# Editing a nanobody against glutathione S-transferase GST-6.0

The target is the bacterial glutathione S-transferase GST-6.0: MLKLFYTPGTCSLASHIALEETGIDYTAVTVDFSKAEQTKPDYLAVNPKGRVPALVTDRGTITETPAILTYIAQSVPQAKLAPLDDAFEFARIQSFLSYLCSTVHVAHAHGRRGSRWADDAAAHEAMRAKVAANMTDCFQLIESTMLAGPFVTGETYSIADPYLFTIAGWLEPDGVDPARFPKILDHRNRMTQRPAVARVLAVLKG

The starting nanobody, numbered sequentially along its chain, is: EVQLVESGGGLVQAGGSLRLSCVASGIDLSKGWMAWYRQPPGNERDWVATIDEYGSNYADSVKGRFTVSRDNAKNTLYLQMNSLEPEDTATYYCWDSIIQIWGQGTLVTVSS

Computed backbone of the complex, before any changes:
Amino acid sequence: MLKLFYTPGTCSLASHIALEETGIDYTAVTVDFSKAEQTKPDYLAVNPKGRVPALVTDRGTITETPAILTYIAQSVPQAKLAPLDDAFEFARIQSFLSYLCSTVHVAHAHGRRGSRWADDAAAHEAMRAKVAANMTDCFQLIESTMLAGPFVTGETYSIADPYLFTIAGWLEPDGVDPARFPKILDHRNRMTQRPAVARVLAVLKG
Amino acid sequence: EVQLVESGGGLVQAGGSLRLSCVASGIDLSKGWMAWYRQPPGNERDWVATIDEYGSNYADSVKGRFTVSRDNAKNTLYLQMNSLEPEDTATYYCWDSIIQIWGQGTLVTVSS
């Protein structure tokens, strides 16, 4: 039985949606950041990085969203969440996941996680001041060159789509008007119509 | 049940002010972010303002005139609209990021 550790409002939404899209049985377990559970020994035994998502399998724990999404696609090939028999196209999906993970998420994090890079308040303010511009640049590139159709790769839904949906949800809180990116906005609207997305969002109700 | 209910709209003359409210039920406002959007007659829904525990952001068209605020104890989101212009005429909606639902909207009409 797969077990996903997640927190509402975090990037763990991408992994949660991907699991739900597979139709397999899994357990979803909330990590409550308001109680600092991510820093407590019980959770650090699961993921010593103190972050979500974390996917527990019968063979051990997988962390980092691109790795989790890739594992889900490979473990449930009948769900057809990635082109597993086409090495080049699979690599193109992994490239997109890496861009979201290493560039876009990091740009976003400078607004709220500045203590990861500096201690003083003036540095945190300078980081926050750049977030809107950096997020705009990232999403302009996604809009113009990476989003090939109704889904990231074109007509076919993949593990790239839950991750884009999740990351694009940060536009407004980062001060970026999503109307600038009509393809991404259409993608967001299309994703909300998926039954698996609706089920995951229903679980997140307070 | 989960719902967002907007109120406070109405007819106002240009240069006037209104305060909109959005009361949330069944939603944990301590998580995620909330926003105001508006839909002018015959147009698409436009982002207006966002608030979370770290601060607020505004669309350029409303900066300096609108202020978003949140009272978590009352589970209520507010939009203070000052120096209203006819271009601000729209149905105003609140939105919650966690469960991604809309309110029913409240109409604001700004006459010249």

All structures and outcomes described here come from computation, and none has been measured in an experiment.

## 1. Asp52 to Met and Tyr54 to Arg

Both edits fall in the binder's CDR2, where Asp52 forms a salt bridge with the target's Arg112 and Tyr54 rests against the same arginine. Predicted binding is reduced, so the starting design remains the current lead.

Met52 lies against the target's Pro173, while Arg54 finds no lasting partner. Removing a negative charge and adding a positive one probably suits the neighborhood of Arg112 poorly, though the two effects cannot be separated.

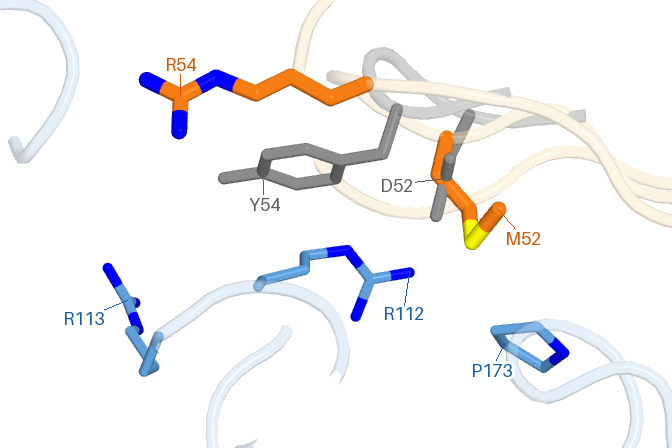
Binder edits Asp52 to Met and Tyr54 to Arg near target Arg112, Arg113 and Pro173, with old side chains gray, new ones orange and target residues blue. In every panel, a dashed line is a polar contact in that particular model; a bond that most other predictions lack is treated as absent in the text.

## 2. Trp33 to Gly, Asp52 to Glu and Tyr54 to His

In CDR1, the binder's Trp33 hydrogen-bonds to the backbone of target Gly169 and covers Glu172 and Pro173. Asp52 and Tyr54 both engage target Arg112. This mutant also has reduced predicted binding and is dropped.

Gly33 and Glu52 only graze the target, while His54 meets its Arg112 and Arg128. Binder Thr50 and Trp95 gain contacts, but Asn57 loses its hydrogen bond to target Pro173 and Gln100 leaves target Leu201. Removing the large tryptophan ring may let the interface shift.

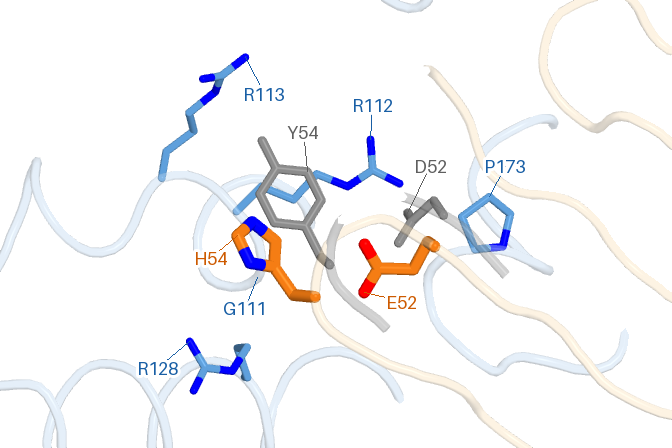
Binder edits Asp52 to Glu and Tyr54 to His, with target Arg112, Arg128 and Pro173.

## 3. Ser56 to Thr and Gln100 to Tyr

The binder's Ser56, in CDR2, has no steady contact with the target, and Gln100, in CDR3, touches target Leu201. Together the edits improve predicted binding, and this mutant becomes the current lead.

Tyr100 reaches Phe165, Thr192 and Leu201 on the target's helices, and binder Ile99 now also meets target Leu204. An aromatic ring offers this largely nonpolar patch more surface than glutamine does. That is the likelier explanation, since Thr56 still makes no contact, but neither edit is tested alone.

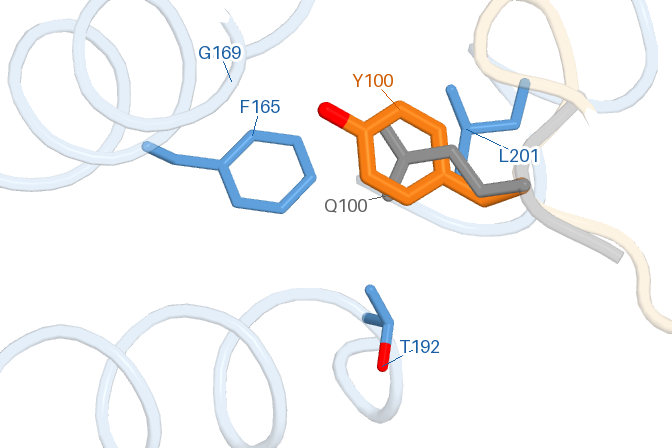
Binder edit Gln100 to Tyr, with target Phe165, Gly169, Thr192 and Leu201.

## 4. Trp33 to Tyr, Tyr54 to Phe and Ile99 to Leu

On the binder, Trp33 contacts target Gly169, Glu172 and Pro173, Tyr54 leans on target Arg112, and Ile99 in CDR3 lies against target Leu204 and Lys205. Predicted binding is improved, and all three edits pass into the current lead.

Phe54 and Leu99 keep their predecessors' partners, while Tyr33 retains only Pro173. The tryptophan's hydrogen bond is evidently dispensable in this combination, but the contacts do not explain the gain.

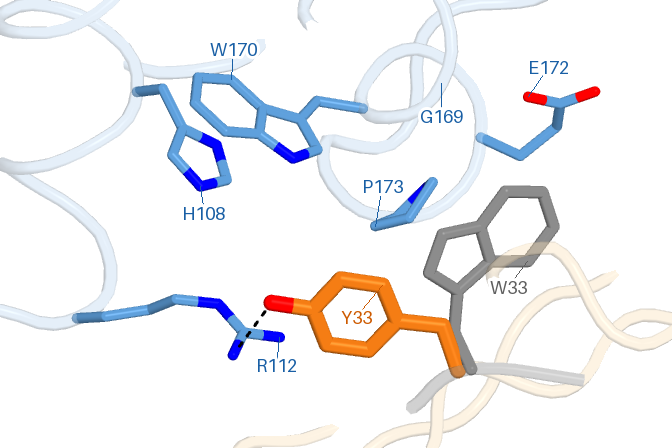
Binder edit Trp33 to Tyr, with target Arg112, Gly169, Glu172 and Pro173.

## 5. Thr50 to Arg and Tyr100 to Thr

The binder's Thr50, in CDR2, sits against target Glu172 and hydrogen-bonds to its backbone. Tyr100 by now spans target Phe165, Arg188, Thr192 and Leu201. Predicted binding is sharply reduced, and the current lead stands.

The mutant cannot be placed on the target with confidence, so its contacts are unknown. Arginine might seem a natural partner for Glu172, but it may be too long for the space threonine occupies. Losing the ring at position 100 could equally be responsible.

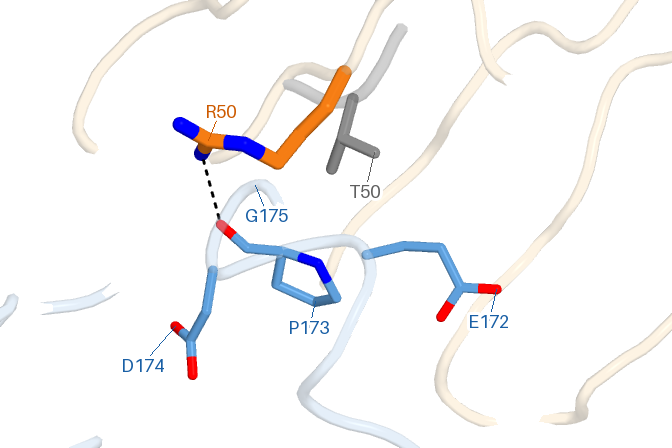
Binder edit Thr50 to Arg, with target Glu172, Pro173, Asp174 and Gly175.

## 6. Leu29 to Ile

Leu29 lies in the binder's CDR1 and has no consistent target contact. The edit leaves predicted binding essentially unchanged and is not carried forward.

Ile29 also stays clear of the target. Exchanging similar nonpolar side chains away from the interface probably disturbs little.

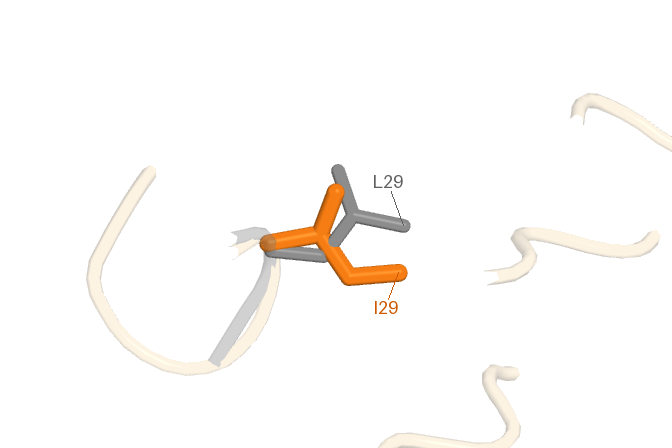
Binder edit Leu29 to Ile, with no target residue near enough to draw.

## 7. Leu99 to Phe

The binder's Leu99 nestles against target Leu204 and Lys205. With phenylalanine here, predicted binding is reduced, so leucine stays.

Phe99 keeps both partners, but the neighboring Tyr100 loses target Arg188 and Thr192. The bulkier ring seems to nudge CDR3 out of position, which shows how an edit can preserve its own contacts at a neighbor's expense.

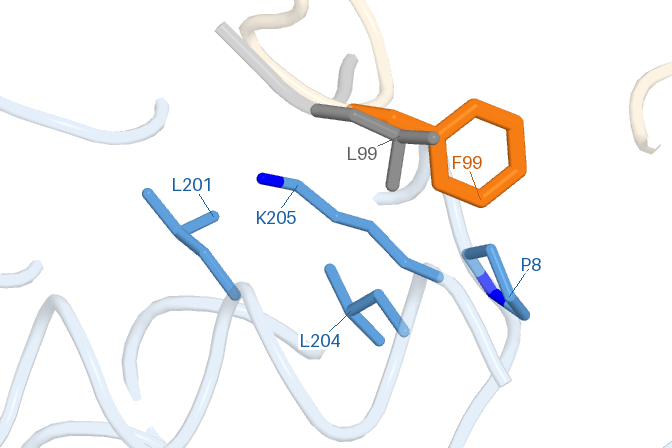
Binder edit Leu99 to Phe, with target Pro8, Leu201, Leu204 and Lys205.

## 8. Tyr33 to Phe and Tyr100 to Lys

The binder's Tyr33 touches target Pro173, and Tyr100 covers target Phe165, Arg188, Thr192 and Leu201. The pair of edits reduces predicted binding and is set aside.

Phe33 keeps Pro173 and adds target Arg112, whereas Lys100 holds only Phe165 and Leu201. Lysine lacks a flat face and brings positive charge toward Arg188, making it the likelier cause, although it is not isolated here.

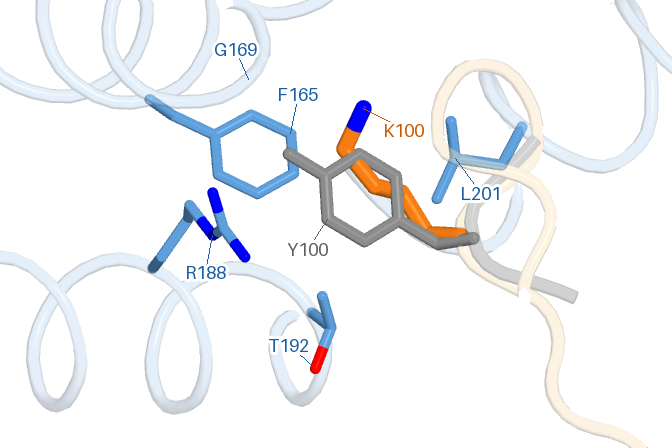
Binder edit Tyr100 to Lys, with target Phe165, Arg188, Thr192 and Leu201.

## 9. Phe54 to His, Ile98 to Val and Tyr100 to Phe

The binder's Phe54 rests on target Arg112. In CDR3, Ile98 touches the target's loop residues Pro8 and Gly9, and Tyr100 occupies the patch around target Phe165. Predicted binding is reduced, and none of the edits is kept.

His54 and Phe100 retain the same partners, and binder Tyr33 gains target Glu172. The shorter Val98 leaves the loop for target Leu204. That shift, the more polar ring at 54 or the missing hydroxyl at 100 could each contribute.

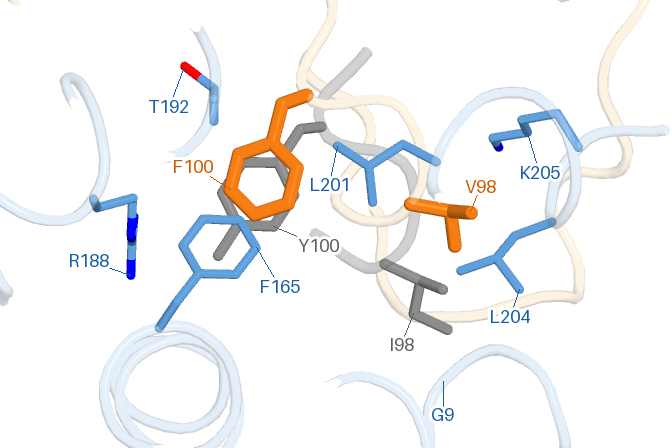
Binder edits Ile98 to Val and Tyr100 to Phe, with target Gly9, Phe165, Arg188, Leu201 and Leu204.

## 10. Phe54 to Asp

The ring of the binder's Phe54 lies against target Arg112. Aspartate in its place gives reduced predicted binding, and the current lead keeps phenylalanine.

Asp54 still touches Arg112 and even forms a salt bridge with it. An exposed ion pair often yields little, because both charges must shed water to meet. A broad ring against the arginine's flat guanidinium group appears to serve better.

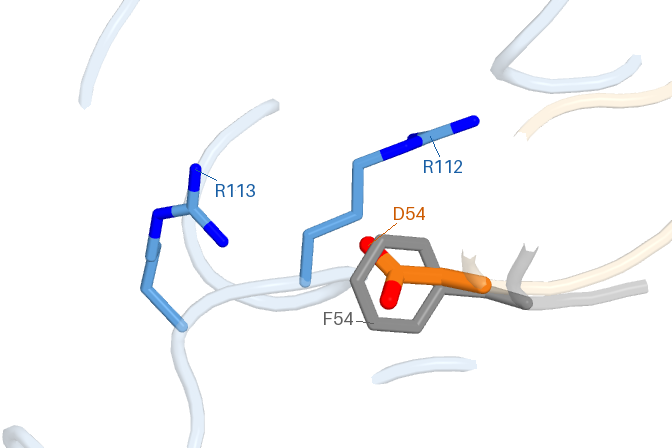
Binder edit Phe54 to Asp, with target Arg112 and Arg113.

## 11. Leu99 to Ala and Tyr100 to Thr

These adjacent binder residues cover a stretch of helical surface: Leu99 meets target Leu204 and Lys205, and Tyr100 meets target Phe165, Arg188, Thr192 and Leu201. Predicted binding is greatly reduced, and the mutant is discarded.

Ala99 and Thr100 merely brush Leu204 and Lys205, and the binder's framework Val2 loses Lys205. Shrinking both side chains probably removes much of the packing that anchors CDR3.

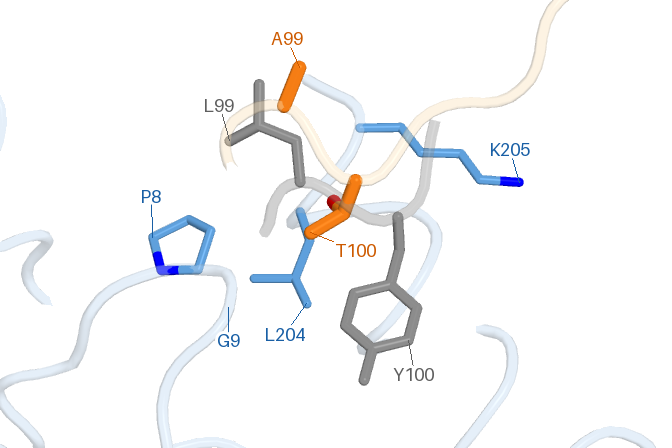
Binder edits Leu99 to Ala and Tyr100 to Thr, with the earlier binder overlaid on the mutant's pose beside target Pro8, Gly9, Leu204 and Lys205.

## 12. Tyr33 to Ile, Asp52 to Tyr and Leu99 to Met

Binder Tyr33 contacts target Pro173, Asp52 pairs with target Arg112, and Leu99 sits against target Leu204 and Lys205. The combination reduces predicted binding severely, leaving the current lead in place.

No reliable pose emerges, so there are no new contacts to interpret. Losing a ring at 33 while adding one at 52 may spoil the fit around Pro173, but Met99 cannot be excluded as a cause.

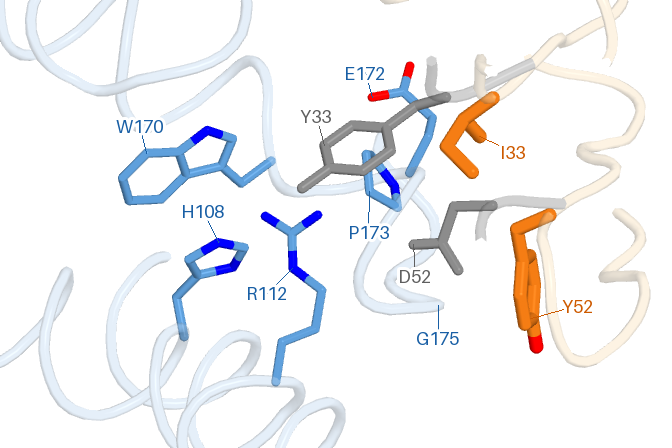
Binder edits Tyr33 to Ile and Asp52 to Tyr, with target Arg112, Glu172 and Pro173.

## 13. Gly32 to Leu

The binder's Gly32, in CDR1, makes no steady contact with the target. Predicted binding is greatly improved, and this mutant takes over as the current lead.

Leu32 has no steady target contact either. Instead, two CDR3 residues gain partners: Trp95 meets target Arg188, and Ser97 hydrogen-bonds to the backbone of target Gly169. The effect is presumably indirect. Leucine restricts the backbone more than glycine and can pack within the binder, which may hold the loops in a more suitable shape.

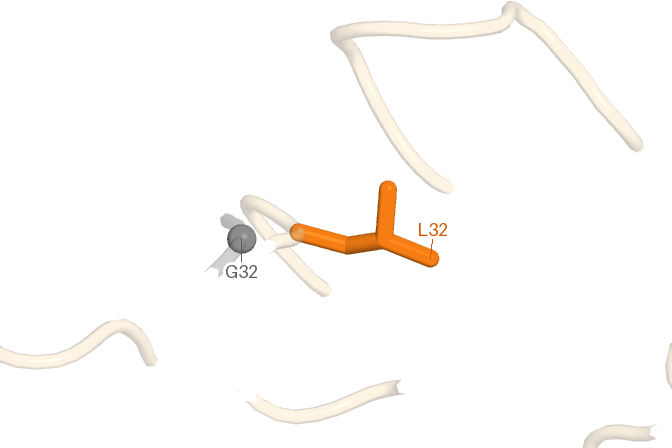
Binder edit Gly32 to Leu, with no target residue within drawing distance.

## 14. Ile101 to Val

In the binder's CDR3, Ile101 touches target Lys205. Predicted binding is about the same after the edit, so isoleucine is retained.

Val101 preserves the contact, suggesting that isoleucine's extra carbon adds little here.

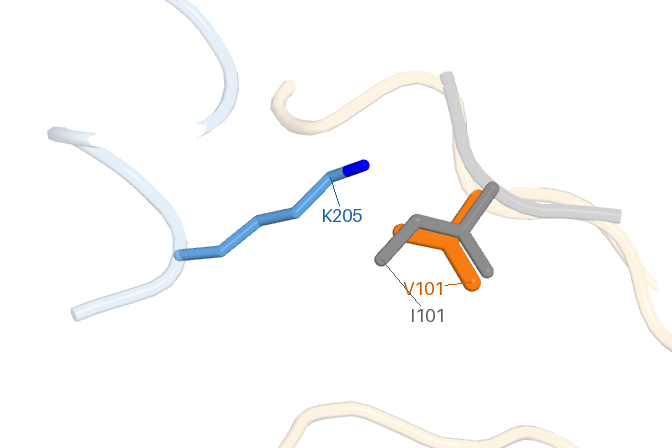
Binder edit Ile101 to Val, with target Lys205.

## 15. Asp52 to Gln

This edit neutralizes the binder's Asp52, which forms a salt bridge with target Arg112. Predicted binding is effectively unchanged, and the current lead keeps aspartate.

Gln52 only skims target Arg112 and Pro173, so the bridge seems to contribute little in this design. That cautions against blaming its loss alone for the outcomes of mutants 1, 2 and 12.

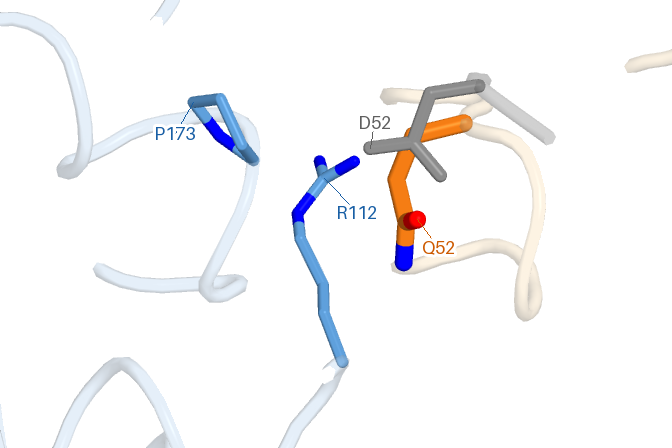
Binder edit Asp52 to Gln, with target Arg112 and Pro173.

## 16. Tyr33 to Arg and Tyr100 to Phe

The binder's Tyr33 now touches both Arg112 and Pro173 on the target, while Tyr100 still covers target Phe165, Arg188, Thr192 and Leu201. These edits reduce predicted binding and are not adopted.

Arg33 keeps Pro173 and hydrogen-bonds to the backbone of target Gly9, but its charge sits close to Arg112. Binder Ser97 also loses its bond to target Gly169. Phe100 keeps the tyrosine's partners, so repulsion is a plausible cause, though the missing hydroxyl may matter too.

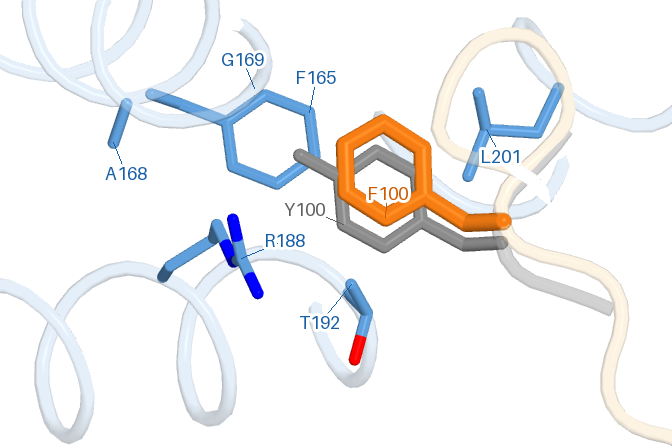
Binder edit Tyr100 to Phe, with target Phe165, Gly169, Arg188, Thr192 and Leu201.

## What this target wants from a binder

The best design overall is mutant 13, which carries Leu32, Tyr33, Phe54, Thr56, Leu99 and Tyr100. Its modelled interface is confident, and its predicted binding is greatly improved over the start.

Its sequence is: EVQLVESGGGLVQAGGSLRLSCVASGIDLSKLYMAWYRQPPGNERDWVATIDEFGTNYADSVKGRFTVSRDNAKNTLYLQMNSLEPEDTATYYCWDSILYIWGQGTLVTVSS

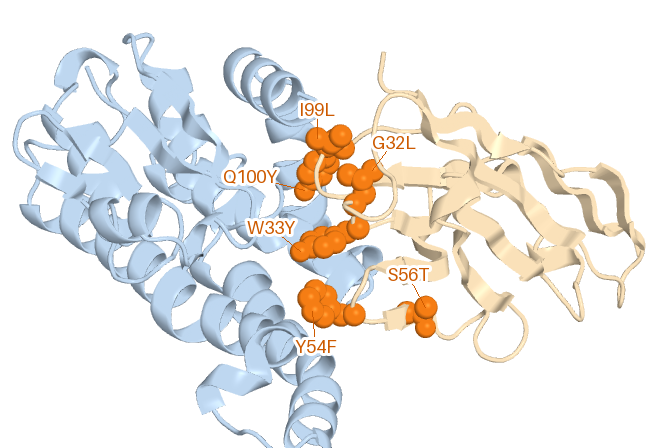
The final complex, with the target pale blue, the binder pale orange and side chains that differ from the start as orange spheres.

In CDR3, the predictions favor tyrosine at 100 against target Phe165, Arg188, Thr192 and Leu201, and a medium-sized aliphatic residue at 99 against target Leu204 and Lys205. Binder Ile98 reaches target Pro8 and Gly9, and position 101 accepts isoleucine or valine.

Around target Arg112 and Pro173, they favor uncharged aromatic rings at binder positions 33 and 54, while 52 tolerates aspartate or glutamine. Behind the interface, leucine at 32 is strongly preferred to glycine.

The target's stretch from Gly169 to Pro178 is held by the binder's framework Tyr37 and Trp47, together with Trp95 and backbone-directed hydrogen bonds from Thr50, Asn57 and Ser97. These seem sensible to preserve, although only Thr50 is ever edited.

The predictions argue against phenylalanine at 99 and against trading the ring at 54 for a salt bridge. On evidence from combined edits, they also disfavor shrinking 99 and 100, adding bulk at 50 or 52, and placing positive charge near target Arg112 or Arg188.